Our target is YtxJ, a redox-active protein of the bacillithiol system, from an Acidobacteriota bacterium.

Here is its sequence: MTTYQEIESKTKLEELIRSTREHPLLIFKHSNSCGISNRAFDEFQKYLDTPESASVGNYVIVVQNSREASDELERLTGIRHESPQAILVNKGKAIWSDSHMALKKGLLLDALKNLSL

The starting binder is a nanobody, numbered sequentially along its chain: QVQLVESGGGLVQAGGSLRLACIASGRTSGLSYMAWFRQAPGKEREFVAAILLRAGSTYYGESVKGRFTISRDNAKNTVYLQMNRLKPEDTAVYFCAAIEGGLLLTPDPSDYDFWGQGTQVTVSS

Modelled complex:
């Protein structure tokens, strides 16, 4: 069982990306007014209940709460913003992303396999 | 699988200008940043300038800010360093470097995946 933290600012986002030299991150972009995103967020919470999720830092950008962090992540990665969207970051690089209805517990767990590559 | 080749170095009088070029070849589509570093004899490698290839954003070391300009060519695989108002302290071997997929600027040479052979710049007083 793991918890997540919210990324509230551009500065916090940059700090966290630098920290991936030591510890990879899974960043989940969520829109709390969108049904598809709410369903994906339920799946993200199921993923957090797995022991595998403890191998990364788990973070959420709620778009309504921090548009700057969401926009900055898009600018840095070049990955077009979507909600729901998940991005795996390791050693300062976005090594996997996916979005929309594909974001289920199993896909998030499979994404962690990219850390072995 | 990326090769970087620098050119344009040479001898120049203090106050003069020089333009370096770095041509990238091979599997270049994944490169995120290209940068210039320099190393004077007996000193550590120093960050000079970088450009985010996707967006064109540029970044400079304090010692060169306002004098040097990094840019990229429409040919996509060449980065330039325009060096103006050169000083004897700019004398060094200048290296081109590149990062595959890096999200944030880094002045740390150990974070760069590919390196050129370097080109000598000598500024006489």

The site on the target spans helical residues Glu14, Ile17, Arg18, Arg21 and Arg75 to Thr77, together with Gly78 and the strand and loop stretch from Val89 to Ala94. The binder reaches it mainly through CDR3, with help from CDR2. Nobody has measured binding here; every structure and outcome is computed.

## Trial 1

We begin with L52H, E100V and G101L, and binding is predicted to deteriorate. In the starting binder, Leu52 of CDR2 grazes target Arg75. In CDR3, the backbone of Glu100 hydrogen-bonds to target Lys93, while Gly101 lies lightly against Gly92 to Ala94. The variant has no reliable pose. Leucine may crowd the space beside Gly101, but we cannot separate the three replacements. The start remains our working design.

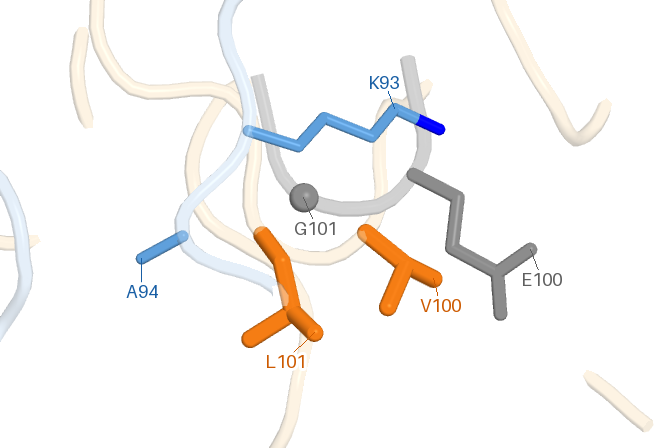
G101L and E100V near target Lys93 and Ala94, with old side chains gray, new ones orange and target residues blue. In every panel, a dashed line is a polar contact in that particular model; the text goes by what most predictions agree on, which may be fewer bonds.

## Trial 2

The G101T, D111N, D113Q variant shows much poorer predicted binding. Binder Asp111 and Asp113 form salt bridges with target Arg21 and Lys93, and neutral amides cannot supply that charge pairing. Position 101 also gains a branched side chain. No convincing complex emerges, so we discard the set.

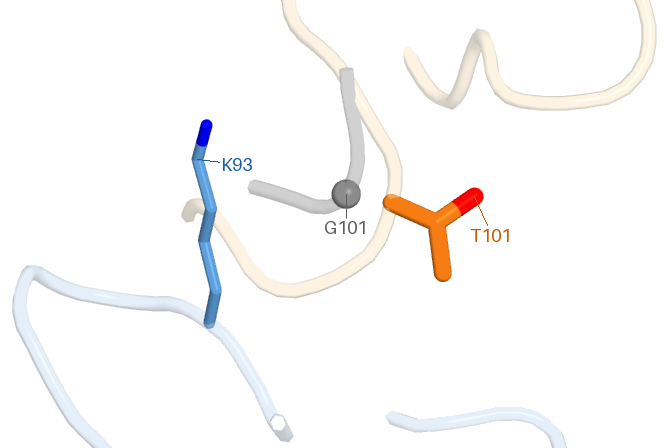
G101T near target Lys93, with the variant laid onto the earlier design's pose.

## Trial 3

Together, Y33I, G101L and G102L appear strongly detrimental to predicted binding. Binder Tyr33, in CDR1, has no steady target contact, and the two glycines only skim the target around Gly92 and Lys93. Two adjacent leucines add bulk and restrict the backbone, which may explain why the pose becomes uncertain. We keep none of them.

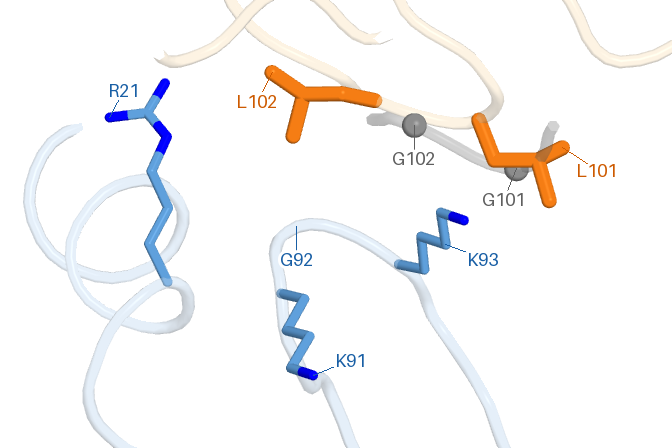
G102L and G101L beside target Arg21, Lys91, Gly92 and Lys93.

## Trial 4

Now G101N, G102T and L103I on the binder: predicted binding is far down against the working design. Look at Leu103. It packs against target Ile17, Thr77, Val89 and Gly92 to Ala94, and shares a backbone hydrogen bond with Gly92. Isoleucine is equally greasy but branches nearer the backbone, so it may fit badly, especially with both glycines gone. The variant cannot be placed reliably, and we drop it.

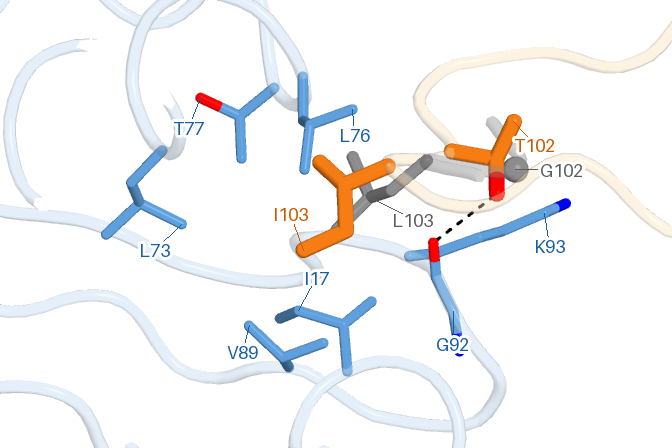
L103I and G102T among target residues including Ile17, Thr77, Val89 and Gly92.

## Trial 5

Predicted affinity after G101P, L103I and L104P stands far below that of the working design. Binder Leu104 normally rests against target Glu14, Ile17, Arg18 and Leu76. Proline has less reach, and two prolines constrain the loop around the altered position 103. That plausibly accounts for the lack of a settled pose. The working design stays.

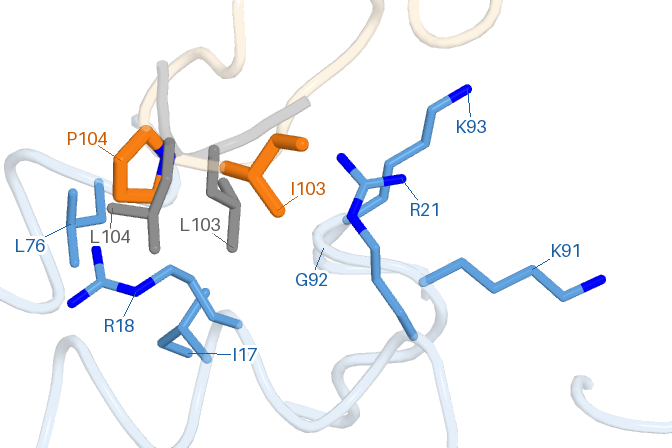
L103I and L104P near target Ile17, Arg18, Arg21, Leu76 and Gly92.

## Trial 6

Under L52Y, L104F and D113N, predicted affinity goes down sharply. Aromatic rings replace the binder leucines at target Arg75 and at the Ile17 and Leu76 patch, while the charge facing Lys93 disappears. The rings may be too large, though without a trustworthy pose that is only an inference. We set these aside.

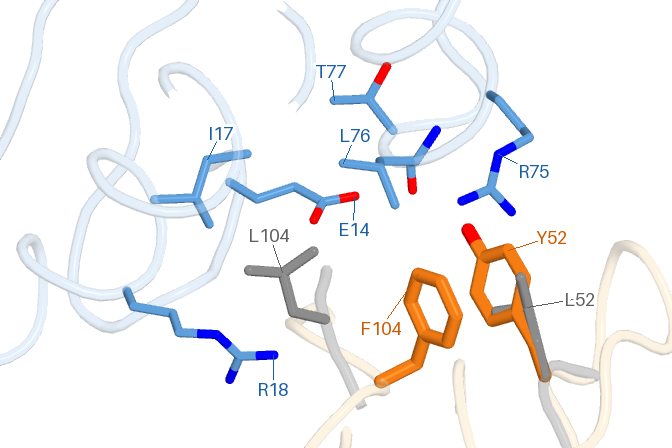
L104F and L52Y laid onto the earlier design's pose, near target Ile17, Arg18, Arg75 and Leu76.

## Trial 7

With L52H, R54N and G102L, binding is predicted to improve. Where Leu52 only brushed target Arg75, His52 packs against Leu76 and hydrogen-bonds to its backbone. Asn54 gives up the hydrogen bonds that Arg54 made to the backbone of target Arg75 and Leu76, leaving only light contact. Leu102 now packs on target Gly92, whose lack of a side chain leaves room for it.

Elsewhere, binder Ala55 gains contact with Arg75, and binder Leu103 with Leu76. The added packing seems to outweigh the lost bonds, though no single replacement can take the credit. This becomes the working design.

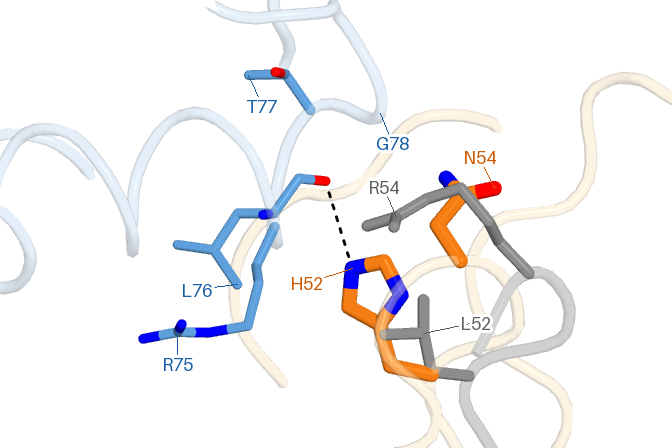
R54N and L52H beside target Arg75, Leu76, Thr77 and Gly78.

## Trial 8

The E100V, L102I, D111E variant shows better predicted binding. Val100 keeps the hydrogen bond to target Lys93, since that bond uses the binder's backbone. Ile102 extends the packing from Gly92 to Lys93, and Glu111, longer but still acidic, keeps the salt bridge with Arg21. The extra nonpolar contact may help, and all three go forward.

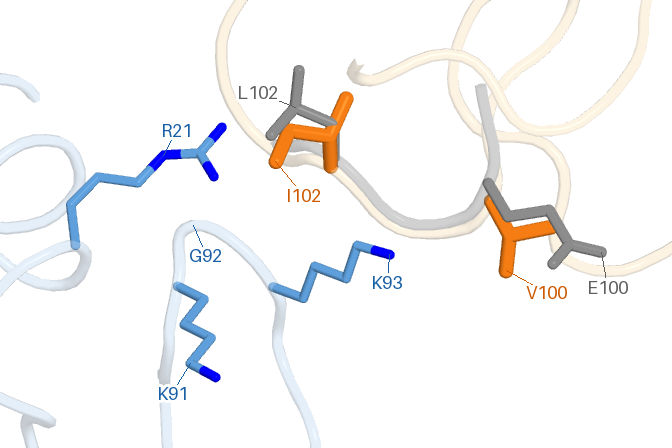
L102I and E100V near target Arg21, Lys91, Gly92 and Lys93.

## Trial 9

As a set, V100E, I102S and L104G appear highly detrimental to predicted binding. Glutamate returns beside target Lys93, small polar serine replaces the isoleucine covering Gly92 and Lys93, and glycine removes the side chain that meets Ile17 and Leu76. Stripping so much nonpolar surface probably explains why no dependable pose remains. We reject the set.

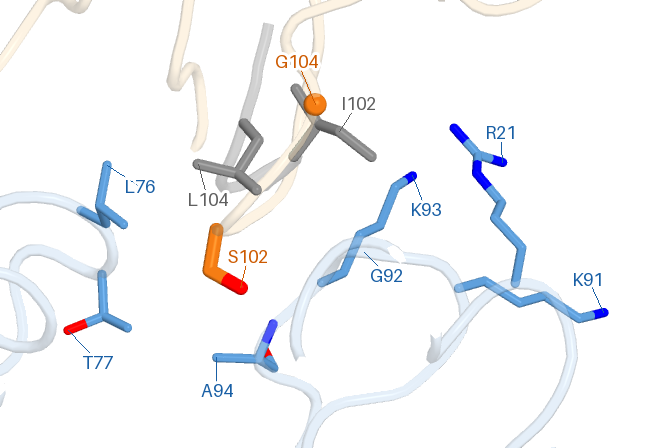
I102S and L104G laid onto the earlier design's pose, near target Leu76, Gly92 and Lys93.

## Trial 10

Next, Y33I, I102L and E111D on the binder: predicted binding is up against the working design. Ile33, like the tyrosine, makes no steady target contact. Leu102 still packs on target Gly92 and Lys93, and Asp111 still pairs with Arg21. Binder His52 actually loses its hydrogen bond to Leu76, and Asn54 its packing on Gly78, so the contacts do not explain the gain. We carry all three forward.

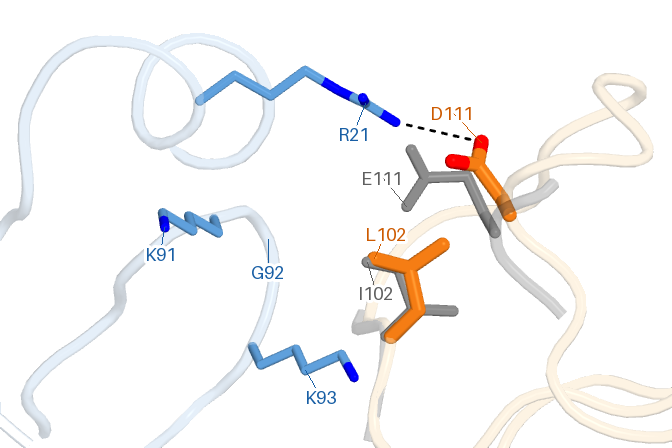
I102L and E111D near target Arg21, Lys91, Gly92 and Lys93.

## Trial 11

Predicted affinity after H52R, G101P and L102G stands far below that of the working design. Arginine replaces the histidine on target Leu76, bringing positive charge near Arg75. Proline stiffens position 101, and glycine removes the packing on Gly92 and Lys93. Any of these could underlie the uncertain pose, and none is kept.

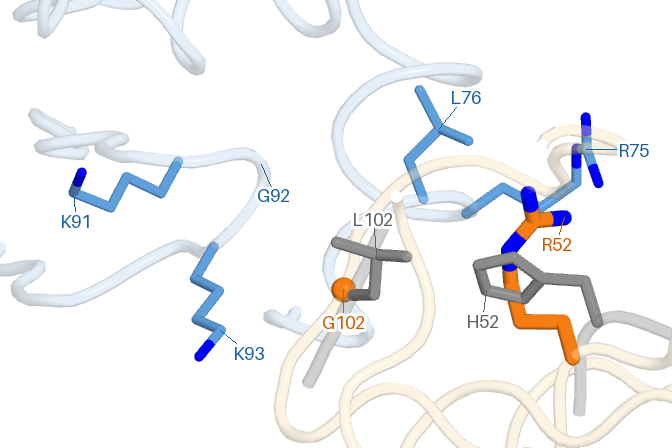
L102G and H52R near target Arg75, Leu76, Gly92 and Lys93.

## Trial 12

Under G101S, L102V and L104R, predicted affinity drops steeply. Valine shortens the side chain against target Gly92 and Lys93. Arginine puts a charge where Leu104 meets Ile17 and Leu76, close to the target's own Arg18. Again the complex is not placed reliably, as with every variant that replaces Gly101, here by something as small as serine. The working design stands.

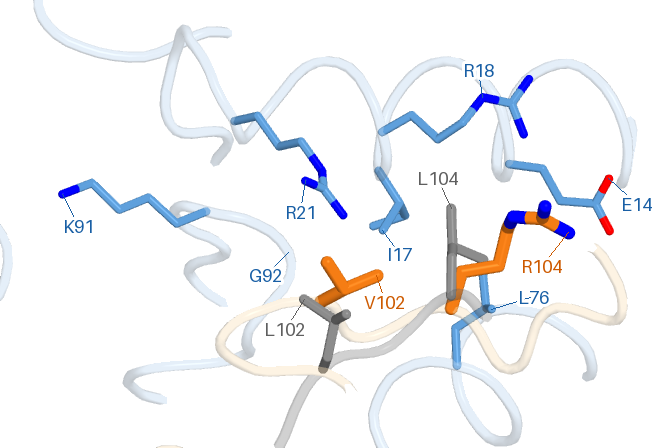
L104R and L102V near target Ile17, Arg18, Leu76 and Gly92.

## Trial 13

With N54Q, L103R and L104I, binding is predicted to deteriorate badly. Binder Asn54 only skims target Arg75 to Gly78, so the CDR3 changes are likelier culprits. Arginine brings charge into Leu103's largely nonpolar seat by target Ile17 and Leu76, and isoleucine reshapes its neighbour. We get no credible pose and leave these behind.

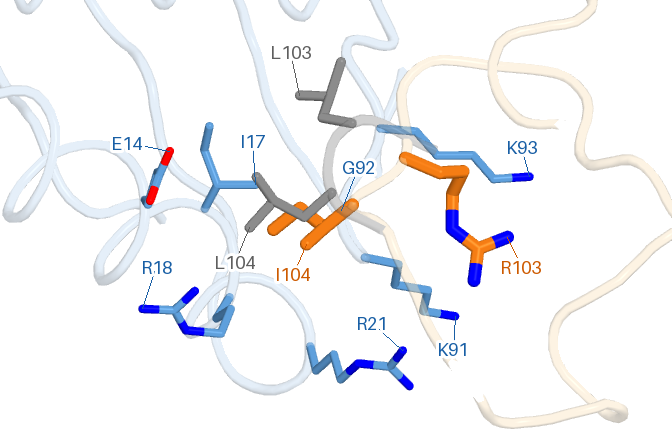
L104I and L103R laid onto the earlier design's pose, near target Ile17, Arg18, Arg21 and Gly92.

## Trial 14

The N54R, V100E, L102G variant shows much poorer predicted binding. All three restore starting residues. Arg54 hydrogen-bonds to the backbone of target Leu76 and packs on Thr77, while Glu100 keeps the backbone bond to Lys93. Binder Leu103 even regains Val89, and Asp113 its salt bridge with Lys93.

Gly102, however, hardly reaches Gly92 and Lys93. Losing that packing may cost more than the new contacts return, although it is not tested alone. We keep the working design.

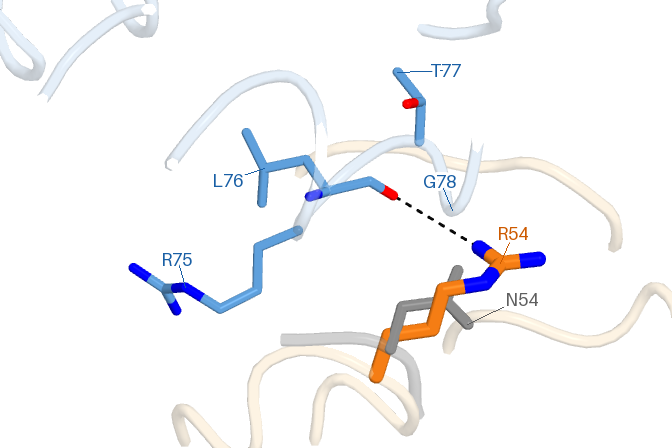
N54R beside target Arg75, Leu76, Thr77 and Gly78.

## Trial 15

In combination, A55T, L104Y and D111R appear very detrimental to predicted binding. Thr55 adds target Leu76 to the Arg75 contact that alanine makes. But Tyr104 leaves Glu14, Ile17 and Leu76 and lies against Arg18, Arg21 and Gly92, suggesting that the ring does not fit leucine's place. Arg111 trades the salt bridge with target Arg21, which it would repel, for a hydrogen bond to the Lys91 backbone. We do not adopt these.

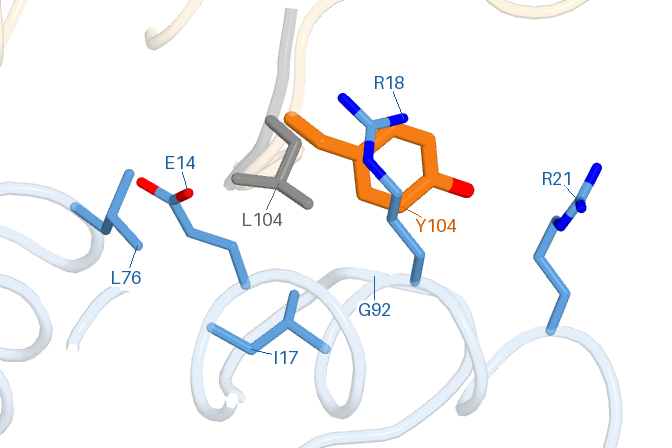
L104Y among target Glu14, Ile17, Arg18, Arg21, Leu76 and Gly92.

## Trial 16

Now L102F, L103I and L104P on the binder: predicted binding is far down against the working design. These alter the whole run of leucines covering the target from Gly92 and Lys93 across to Ile17 and Leu76. All three newcomers are nonpolar, yet no firm pose emerges, which suggests that shape matters as well as greasiness. The set is discarded.

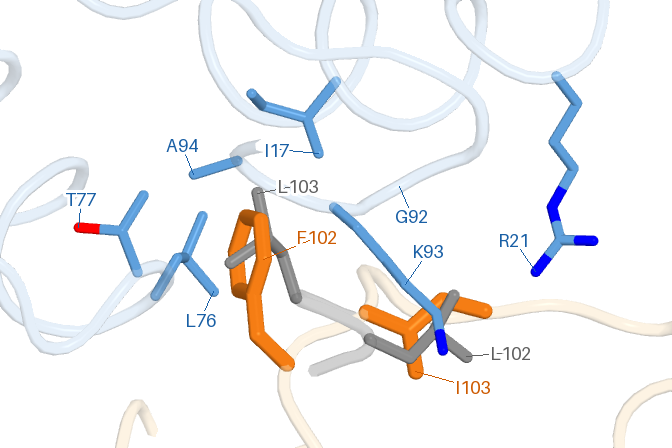
L102F and L103I near target Ile17, Leu76, Thr77, Gly92 and Lys93.

## What the target wants

The best design comes from trial 10 and carries Y33I, L52H, R54N, E100V and G102L. Its interface is modelled with confidence, and it is predicted to bind far better than the start.

Here is its sequence: QVQLVESGGGLVQAGGSLRLACIASGRTSGLSIMAWFRQAPGKEREFVAAIHLNAGSTYYGESVKGRFTISRDNAKNTVYLQMNRLKPEDTAVYFCAAIVGLLLLTPDPSDYDFWGQGTQVTVSS

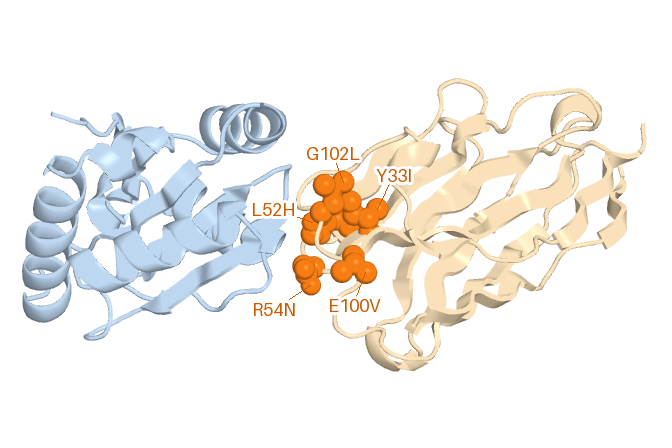
The whole final complex, with the target pale blue, the binder pale orange and side chains that differ from the start as orange spheres.

The predictions favor a compact nonpolar stretch in the binder's CDR3. Leu103 packs on target Ile17, Leu76, Thr77, Gly92 and Lys93, with a backbone hydrogen bond to Gly92. Leu104 covers Glu14, Ile17, Arg18 and Leu76, and leucine or isoleucine at 102 lies over Gly92 and Lys93.

Around that core, they favor an acid at binder position 111 for target Arg21, while valine suffices at 100, where the backbone bonds to Lys93. In CDR2, His52 and Ala55 pack on target Leu76 and Arg75.

They argue against replacing binder Gly101, Leu103 or Leu104, shrinking position 102, or removing the negative charge at 111. Since replacements always come in groups, each of those warnings remains an inference.